# Antibody Fv variants against a MIP18 family-like domain

The target is a MIP18 family-like domain-containing protein from the Bacteroidota/Chlorobiota group.

Target sequence: MAKIDQLNETEQDILEIIKTVPDPEVSVNIVDLGLIYEVDHNEEDKQIHVIMTLSARGCPVGDTILQHVQTVVSNMYPGFHVDVDLVWEPQWTPELITEDGRAQLDGGF

Starting Fv, numbered sequentially along each chain: VH: QVQLQQSGPRLVRPSQTLSLTCAISGDSVNSKVIVVSWIRQSPSRGLEWLGRTVIAWDVQNYYAVSVKSRITVNPDTSRNQFTLQLNSVTPEDTALYYCAREIYRALTQEYFSYWGQGTLVTVSS VL: QSALTQPASVSGSPGQSITISCTGTSSNIGDYDAVSWYQQHPDKAPKVLLYDVSKRPSGVSSRFSGSKSGNTASLTISGLQAEDQADYHCSSDAESNIWVFGGGTKLTVL

Co-folded model of the target and the binder:
């Protein structure tokens, strides 16, 4: 299991695929919003596991976001079993937004 | 400001379909995400959530288990209207019906809830 | 049967503090911070007072505060005023866009 700052090359490629998923409200990708906590790739077992969060437990678009992450990763890794798990610890805060995410938000989104 | 205007009949006969419309207006709502809920209130049951429509890239509808077999919520985004249909009503469905627009701002983690004034619907013969 | 349990009524005098409880389960209260509180005056629609257990929307007085312990959430109103006389409802949407309400509490200010 690999946290976002410890990804191997394949897991980094998966993270770039997940960057194609924007938040429906703010139109900034969910990786730059700091919503992805872990990515794990297991070639031997043909499994990909993504651990992510949302800004709040009552987030109404949570199902939409998780389904899109599942879809984009599965499309790029056919034959893999892809699990996208929602967690609430550690609690998300705006401090998790990346520098690039902040630049996009400040730039008039 | 977000405003919700409800319309629909005030009297419905048993076994018929209750149909209510909620029209949403507001000059400050610039959201790519729309969340509308239907809630009813009666003296015996208090507030009872009935269903929710979430519009983002797709449309997802959620319904309370107690009414799931009889309820449909239909968005009409071209007219910014939401329609509740509840089939096969009985006197137990007599209540004050509300629609509510829910806004959650992810970046600031702020929540706002705007309710219509309610429509009292009586189900009797 | 309401999914969340509230006392039917509470009362207090001007200037006092009162607390209204809202009890549910681990799945709708205990394990998640998804409780909201609504104030409803007679013949008016409910208005949100608190969300996410303790957060206040802009424009809501700091006299309203919220907390949670175990499966019970609490709304505390300090410095009671006559205008606080109303019905108070708790709710939770912790279970995947399923919104549930308590039975409501009538607050009388004596």
């Amino acid at each position: 299991m690999a946290k976002i700052d410890q990804l191997n090359e394949t897991e980094q490629d998966i993270l770039e695929i997940i960057k194609t998923v924007p938040d429906p409200e703010v139109s900034v990708n969910i990786v730059d919003l700091g919503l992805i906590y872990e990515v794990d790739h297991n070639e031997e077992d043909k499994q990909i596991h993504v651990i992510m969060t949302l800004s709040a437990r009552g987030c109404p678009v949570g199902d939409t976001i998780l389904q899109h992450v599942q879809t984009v990763v599965s499309n790029m890794y056919p034959g893999f079993h892809v699990d996208v798990d929602l967690v609430w610890e550690p609690q998300w805060t705006p401090e998790l937004i990346t520098e690039d995410g902040r630049a996009q938000l400040d730039g008039g989104f | 400001q977000v405003q919700l205007q409800q319309s629909g009949p005030r009297l419905v006969r048993p076994s018929q379909t209750l149909s209510l419309t909620c029209a949403i207006s507001g000059d400050s709502v610039n959201s790519k995400v729309i969340v509308v809920s239907w809630i009813r209130q009666s003296p015996s049951r208090g507030l009872e959530w009935l269903g929710r429509t979430v519009i983002a890239w797709d449309v997802q509808n959620y319904y309370a288990v107690s009414v799931k077999s009889r309820i449909t919520v239909n968005p009409d985004t071209s007219r910014n209207q939401f329609t509740l249909q509840l089939n096969s009503v009985t006197p137990e469905d007599t209540a004050l019906y509300y629609c509510a627009r829910e806004i959650y701002r992810a970046l600031t983690q702020e929540y706002f809830s705007y309710w219509g004034q309610g429509t009292l619907v009586t189900v009797s013969s | 049967q309401s999914a969340l349990t509230q006392p039917a009524s509470v009362s207090g005098s001007p200037g006092q503090s009162i607390t209204i409880s809202c009890t549910g389960t681990s799945s709708n209260i205990g394990d998640y911070d998804a409780v909201s509180w609504y104030q409803q005056h007679p013949d008016k629609a409910p208005k949100v007072l608190l969300y996410d257990v303790s957060k206040r929307p802009s424009g809501v007085s700091s006299r309203f505060s919220g907390s949670k312990s175990g499966n019970t959430a609490s709304l505390t109103i300090s410095g009671l005023q006559a205008e606080d006389q109303a019905d108070y409802h708790c709710s939770s949407d912790a279970e995947s866009n399923i919104w549930v309400f308590g039975g409501g509490t009538k607050l009388t200010v004596l």

All structures and effects described here are computational predictions, assessed at the binding interface rather than measured.

## 1. Light-chain Ala34Val

Light-chain Ala34Val leaves computed binding about level. In CDR-L1, alanine has no consistent contact, while valine reaches target Arg57. That extra packing brings no clear benefit by itself, so the starting design stays.

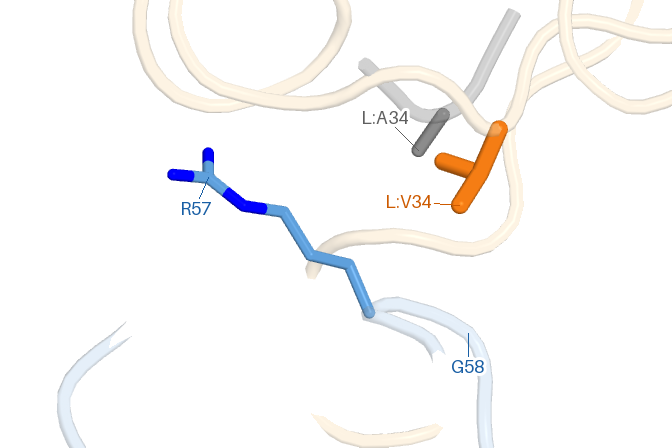
Light-chain Ala34Val near target Arg57 and Gly58, with the old side chain gray, the new one orange and target residues blue. These views use one predicted model apiece and draw its polar contacts as dashes; the discussion ignores those that don't recur across predictions.

## 2. Heavy-chain Val33Arg/Trp57Ser/Ala106Ser

Heavy-chain Val33Arg/Trp57Ser/Ala106Ser comes out far behind the starting design in the prediction. Val33 in CDR-H1 sits against target Pro24, Glu25 and Val61, and Trp57 in CDR-H2 covers target Pro22, Pro24, Thr64 and His68. Ala106 in CDR-H3 only grazes the surface. The variant cannot be placed reliably, but adding a charge and removing a large ring plausibly disrupts this proline-rich contact.

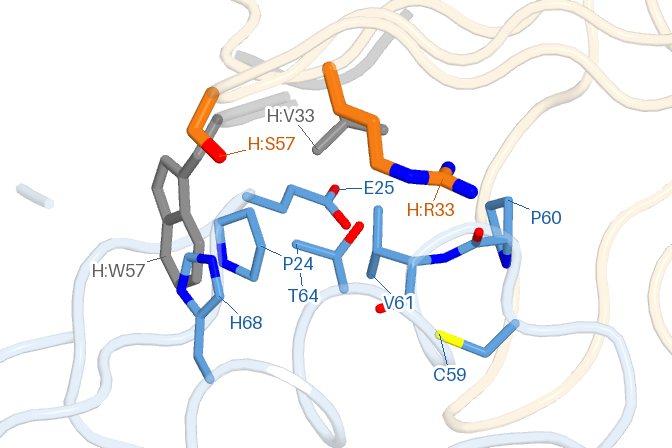
Heavy-chain Trp57Ser and Val33Arg, overlaid on the earlier pose, near target Pro24, Glu25, Val61, Thr64 and His68.

## 3. Heavy-chain Val33Tyr and light-chain Asn97Arg

Computed binding drops sharply with heavy-chain Val33Tyr and light-chain Asn97Arg. Beforehand, Asn97 in CDR-L3 hydrogen-bonds to the backbone of target Pro60. Both replacements are much larger and may crowd the interface, though the variant's position is too uncertain to show this.

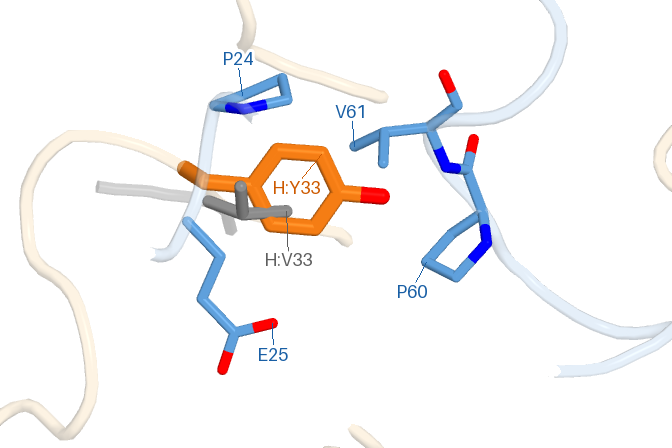
Heavy-chain Val33Tyr, overlaid on the earlier pose, near target Pro24, Glu25, Pro60 and Val61.

## 4. Heavy-chain Val35Leu/Tyr104Gln

The predicted effect of heavy-chain Val35Leu/Tyr104Gln is negative. Both original residues, in CDR-H1 and CDR-H3 respectively, rest on target Pro60. Leucine keeps that contact, but glutamine only brushes target Pro60 and Glu25. Aromatic rings pack well against proline, so losing the ring is a likely cost, although the mutations are not tested separately.

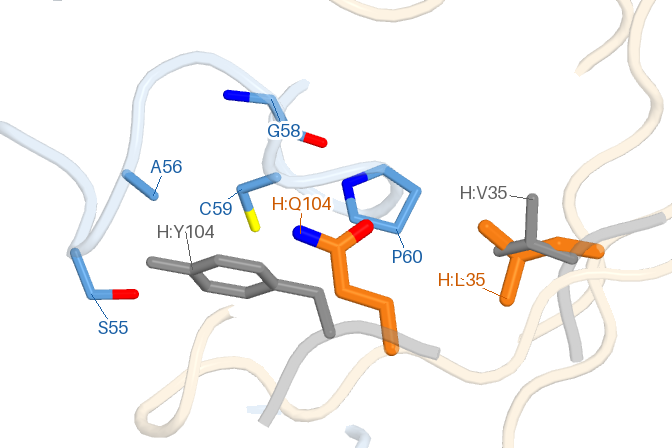
Heavy-chain Tyr104Gln and Val35Leu near target Gly58, Cys59 and Pro60.

## 5. Heavy-chain Arg105Ser

With heavy-chain Arg105Ser alone, the Fv is predicted to bind worse. This CDR-H3 arginine makes only marginal contact with target Glu25, and serine makes no lasting contact. Charges attract without close packing, so the arginine may help by complementing the acidic target loop.

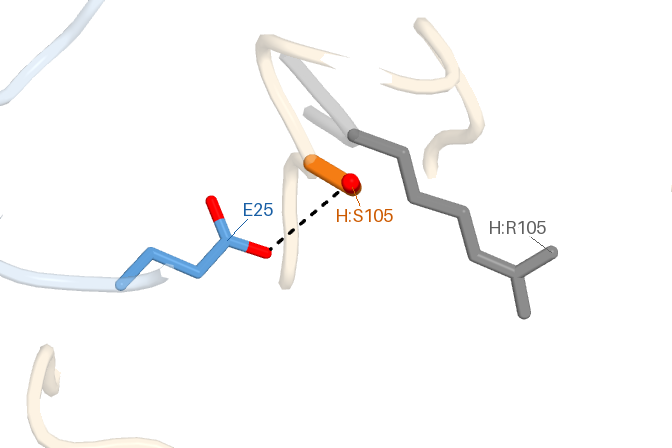
Heavy-chain Arg105Ser near target Glu25.

## 6. Heavy-chain Lys32Gly and light-chain Tyr32Phe

Heavy-chain Lys32Gly with light-chain Tyr32Phe is roughly neutral in the prediction and is not kept. In CDR-H1, glycine gives up the lysine's hydrogen bond to target Ser27 and just skims target Pro24. In CDR-L1, phenylalanine preserves the packing against target Arg57 and Trp88. Neither the lysine's bond nor the tyrosine's hydroxyl appears essential.

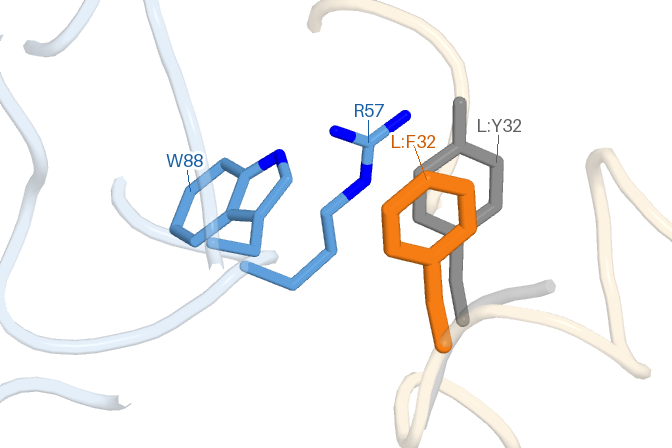
Light-chain Tyr32Phe near target Arg57 and Trp88.

## 7. Heavy-chain Val54Pro/Ala106Val and light-chain Tyr32Phe

Heavy-chain Val54Pro/Ala106Val with light-chain Tyr32Phe has a strongly negative predicted effect. Val54 in CDR-H2 originally contacts target Pro60, and the variant has no dependable binding pose. Proline removes a backbone hydrogen-bond donor and could distort CDR-H2, but the other mutations may share the blame.

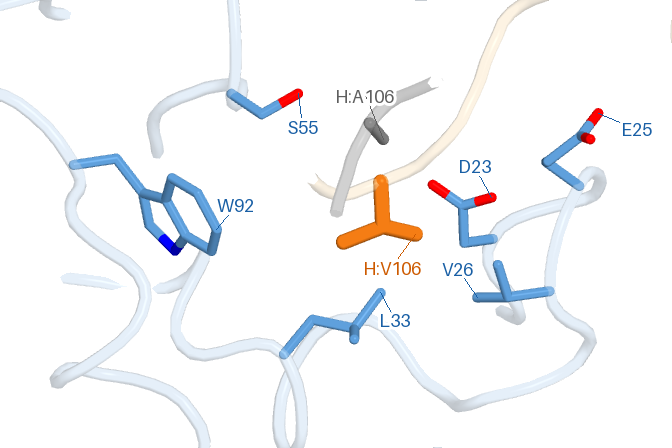
Heavy-chain Ala106Val near target Glu25, Val26, Ser55 and Trp92.

## 8. Heavy-chain Val33Phe/Ala106Ile/Leu107Asn

Computed binding goes down with heavy-chain Val33Phe/Ala106Ile/Leu107Asn. Phe33 keeps the valine's partners, and Ile106 packs against target Ser55 and Trp92. In CDR-H3, Leu107 contacts target Val26 and Leu105, whereas Asn107 lies against target Trp92 and Pro94. Losing the leucine's hydrophobic contacts, or accommodating a ring at position 33, may outweigh gains such as a hydrogen bond from heavy-chain Arg52 to the target Gly58 backbone.

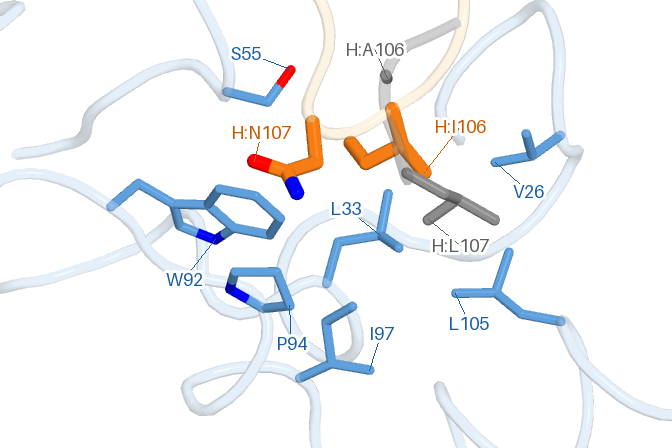
Heavy-chain Leu107Asn and Ala106Ile near target Val26, Ser55, Trp92, Pro94 and Leu105.

## 9. Heavy-chain Trp57Tyr/Gln109Asn

Heavy-chain Trp57Tyr/Gln109Asn is predicted to bind about as well as the starting design and is set aside. Tyr57 retains the tryptophan's partners, adds target Val21 and Ile65, and hydrogen-bonds to the target Pro22 backbone. In CDR-H3, the shorter Asn109 loses the glutamine's bond to the target Ser55 backbone and its contact with target Trp92. Heavy-chain Asp58 also loses its bond to target Thr64, so gains and losses may cancel.

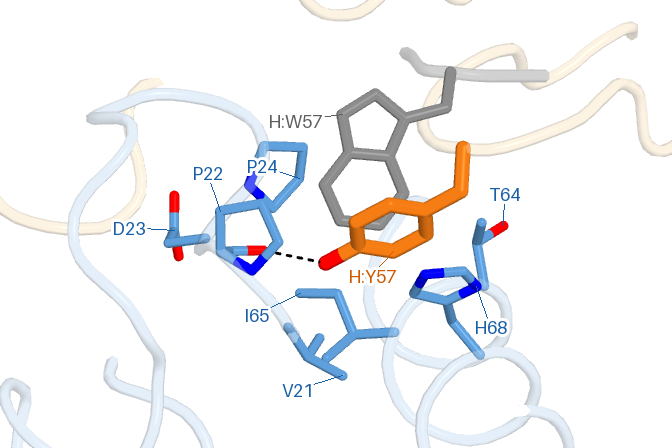
Heavy-chain Trp57Tyr near target Val21, Pro22, Pro24, Thr64, Ile65 and His68.

## 10. Heavy-chain Arg105Ser/Ala106Ile/Gln109Arg

Heavy-chain Arg105Ser/Ala106Ile/Gln109Arg comes out behind the starting design in the prediction. Ile106 meets target Val26 and Ser55, and Arg109 bonds to the backbone of target Trp92 instead of Ser55. Ser105 again has no stable partner. Since Arg105Ser is unfavorable alone, it may account for the decline.

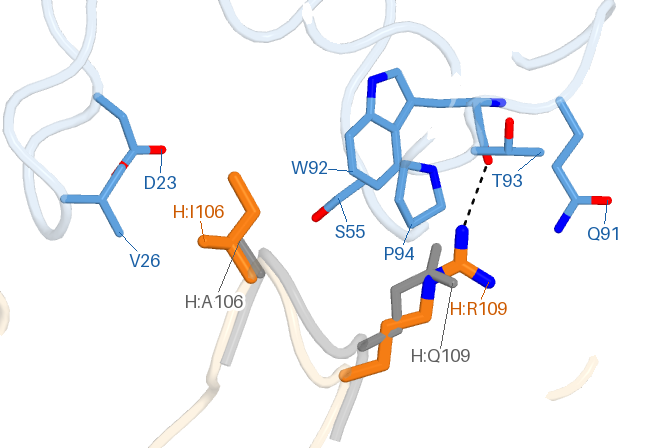
Heavy-chain Ala106Ile and Gln109Arg near target Val26, Ser55 and Trp92.

## 11. Light-chain Ser96Arg

Computed binding goes up with light-chain Ser96Arg, making this the best design so far. The CDR-L3 serine has no persistent contact, whereas arginine forms a salt bridge with target Asp63 and lies against target Leu86 and Trp88. Light-chain Asn97 also gains a hydrogen bond to that aspartate. Arginine's reach and charge appear well suited to an acidic residue with hydrophobic neighbors.

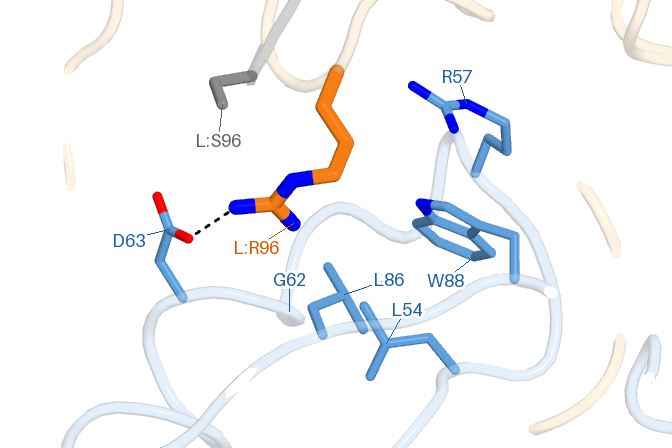
Light-chain Ser96Arg near target Asp63, Leu86 and Trp88.

## 12. Heavy-chain Gln60Asn and light-chain Asp93Leu

Adding heavy-chain Gln60Asn and light-chain Asp93Leu to variant 11 has a positive predicted effect, and both carry forward. In CDR-H2, Gln60 hydrogen-bonds to target Gln67, while the shorter Asn60 bonds to target Thr64. In CDR-L3, Asp93 grazes target Arg57 and Gly58, and Leu93 only the latter. Hydrogen bonds from the light-chain Ala94 backbone to target Arg57 and from light-chain Asn97 to target Asp63 disappear. These contacts do not explain the gain.

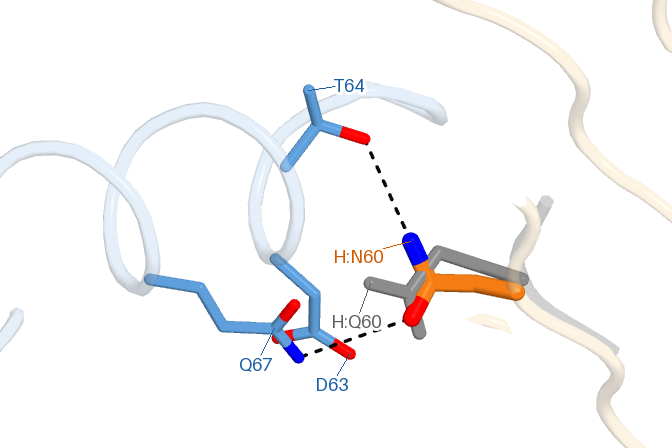
Heavy-chain Gln60Asn near target Asp63, Thr64 and Gln67.

## 13. Heavy-chain Val33Tyr

The heavy-chain Val33Tyr variant is predicted to bind much worse than the best design so far. Tyrosine still contacts target Glu25 and Val61 but loses Pro24. Together with the unfavorable combinations containing arginine or phenylalanine here, this suggests that the site suits a compact side chain. Valine stays.

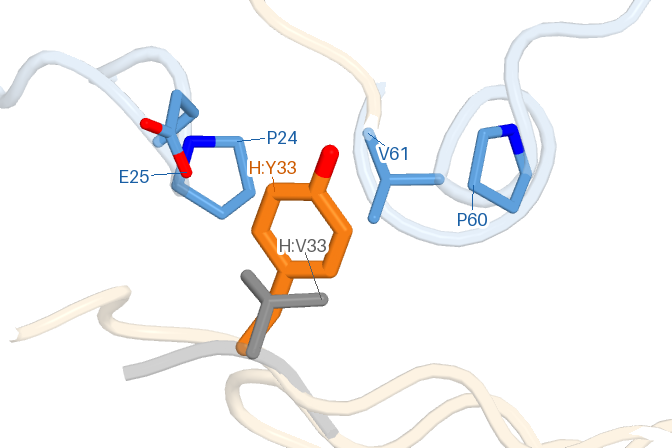
Heavy-chain Val33Tyr near target Pro24, Glu25, Pro60 and Val61.

## 14. Heavy-chain Tyr104Phe/Ala106Phe and light-chain Ala34Val

Heavy-chain Tyr104Phe/Ala106Phe with light-chain Ala34Val comes out ahead of variant 12 in the prediction and becomes the best design so far. Where Ala106 contacts only target Val26, Phe106 also reaches target Leu33, Ser55 and Trp92, and its backbone hydrogen-bonds to target Glu25. Phe104 stays on target Pro60 but gives up the tyrosine's bond to target Asp23 and its packing with Glu25, Cys59 and Val61. Light-chain Val34 adds contact with target Arg57 and Gly58.

Filling the largely hydrophobic patch beside heavy-chain position 106 is a plausible source of the gain, but no variant isolates that mutation.

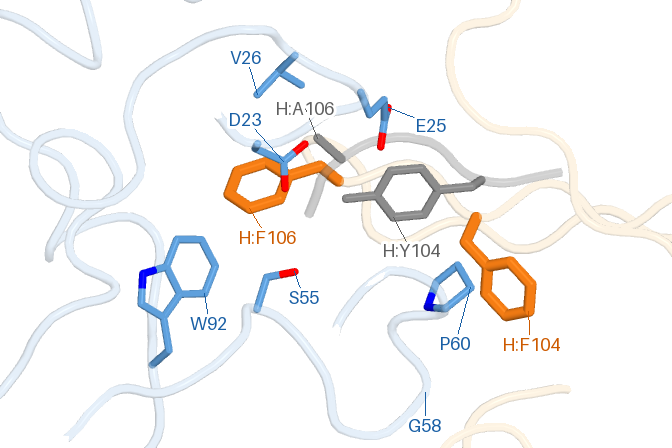
Heavy-chain Ala106Phe and Tyr104Phe near target Asp23, Glu25, Val26, Ser55, Pro60 and Trp92.

## 15. Heavy-chain Val35Ile/Phe104Ile and light-chain Tyr32Leu

Heavy-chain Val35Ile/Phe104Ile with light-chain Tyr32Leu lowers computed binding relative to variant 14. Both isoleucines still meet target Pro60, and the leucine still meets target Arg57. Elsewhere, heavy-chain Phe106 loses its backbone bond to target Glu25 and its contact with Ser55, and light-chain Asp31 loses its backbone bond to target Arg57. New CDR-H3 contacts with target Ile97 and Trp92 apparently do not compensate. Replacing flat rings with branched side chains may shift the loops.

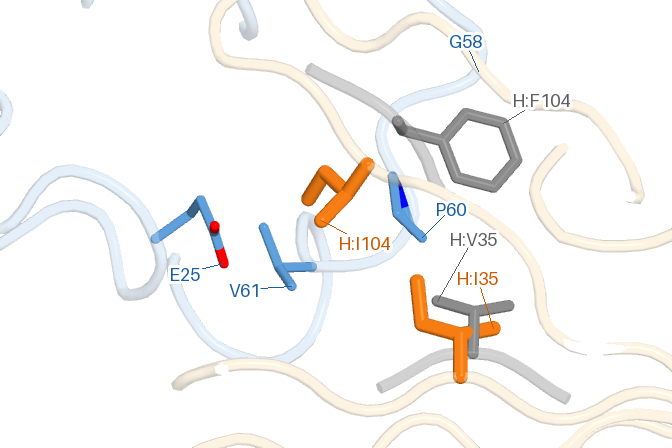
Heavy-chain Phe104Ile and Val35Ile near target Glu25, Gly58, Pro60 and Val61.

## The final design and what the predictions favor

Variant 14 is the best overall and is predicted to bind far better than the starting design, with a confidently modelled interface. It carries heavy-chain Gln60Asn/Tyr104Phe/Ala106Phe and light-chain Ala34Val/Asp93Leu/Ser96Arg.

Final sequence: VH: QVQLQQSGPRLVRPSQTLSLTCAISGDSVNSKVIVVSWIRQSPSRGLEWLGRTVIAWDVNNYYAVSVKSRITVNPDTSRNQFTLQLNSVTPEDTALYYCAREIFRFLTQEYFSYWGQGTLVTVSS VL: QSALTQPASVSGSPGQSITISCTGTSSNIGDYDVVSWYQQHPDKAPKVLLYDVSKRPSGVSSRFSGSKSGNTASLTISGLQAEDQADYHCSSLAERNIWVFGGGTKLTVL

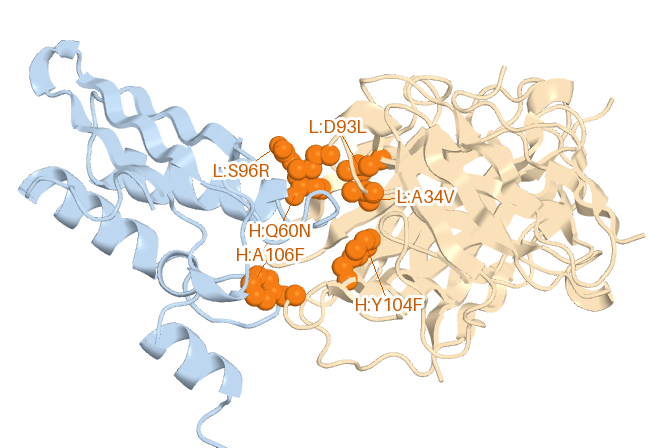
The final complex, with the target pale blue, the binder pale orange and side chains that differ from the start as orange spheres.

The predictions favor close nonpolar packing around target Pro24 and Pro60, supplied by compact valines at heavy-chain 33, 35 and 54 and aromatic rings at heavy-chain 57 and 104. The patch around target Val26, Trp92 and Leu105 appears to suit heavy-chain Phe106 and Leu107, though that evidence comes from combined mutations.

Positive charge near the target's acidic residues has support from single mutations: light-chain Arg96 at target Asp63, and heavy-chain Arg105 near target Glu25. Short polar side chains complete the modelled interface, with heavy-chain Asp58 and Asn60 bonding to target Thr64, and light-chain Asn97 to the target Pro60 backbone.

The predictions argue most clearly against tyrosine at heavy-chain 33 and serine at heavy-chain 105. Less directly, they disfavor other bulky residues at heavy-chain 33, proline at 54, loss of the ring at 57 or 104, and a polar replacement for the leucine at 107.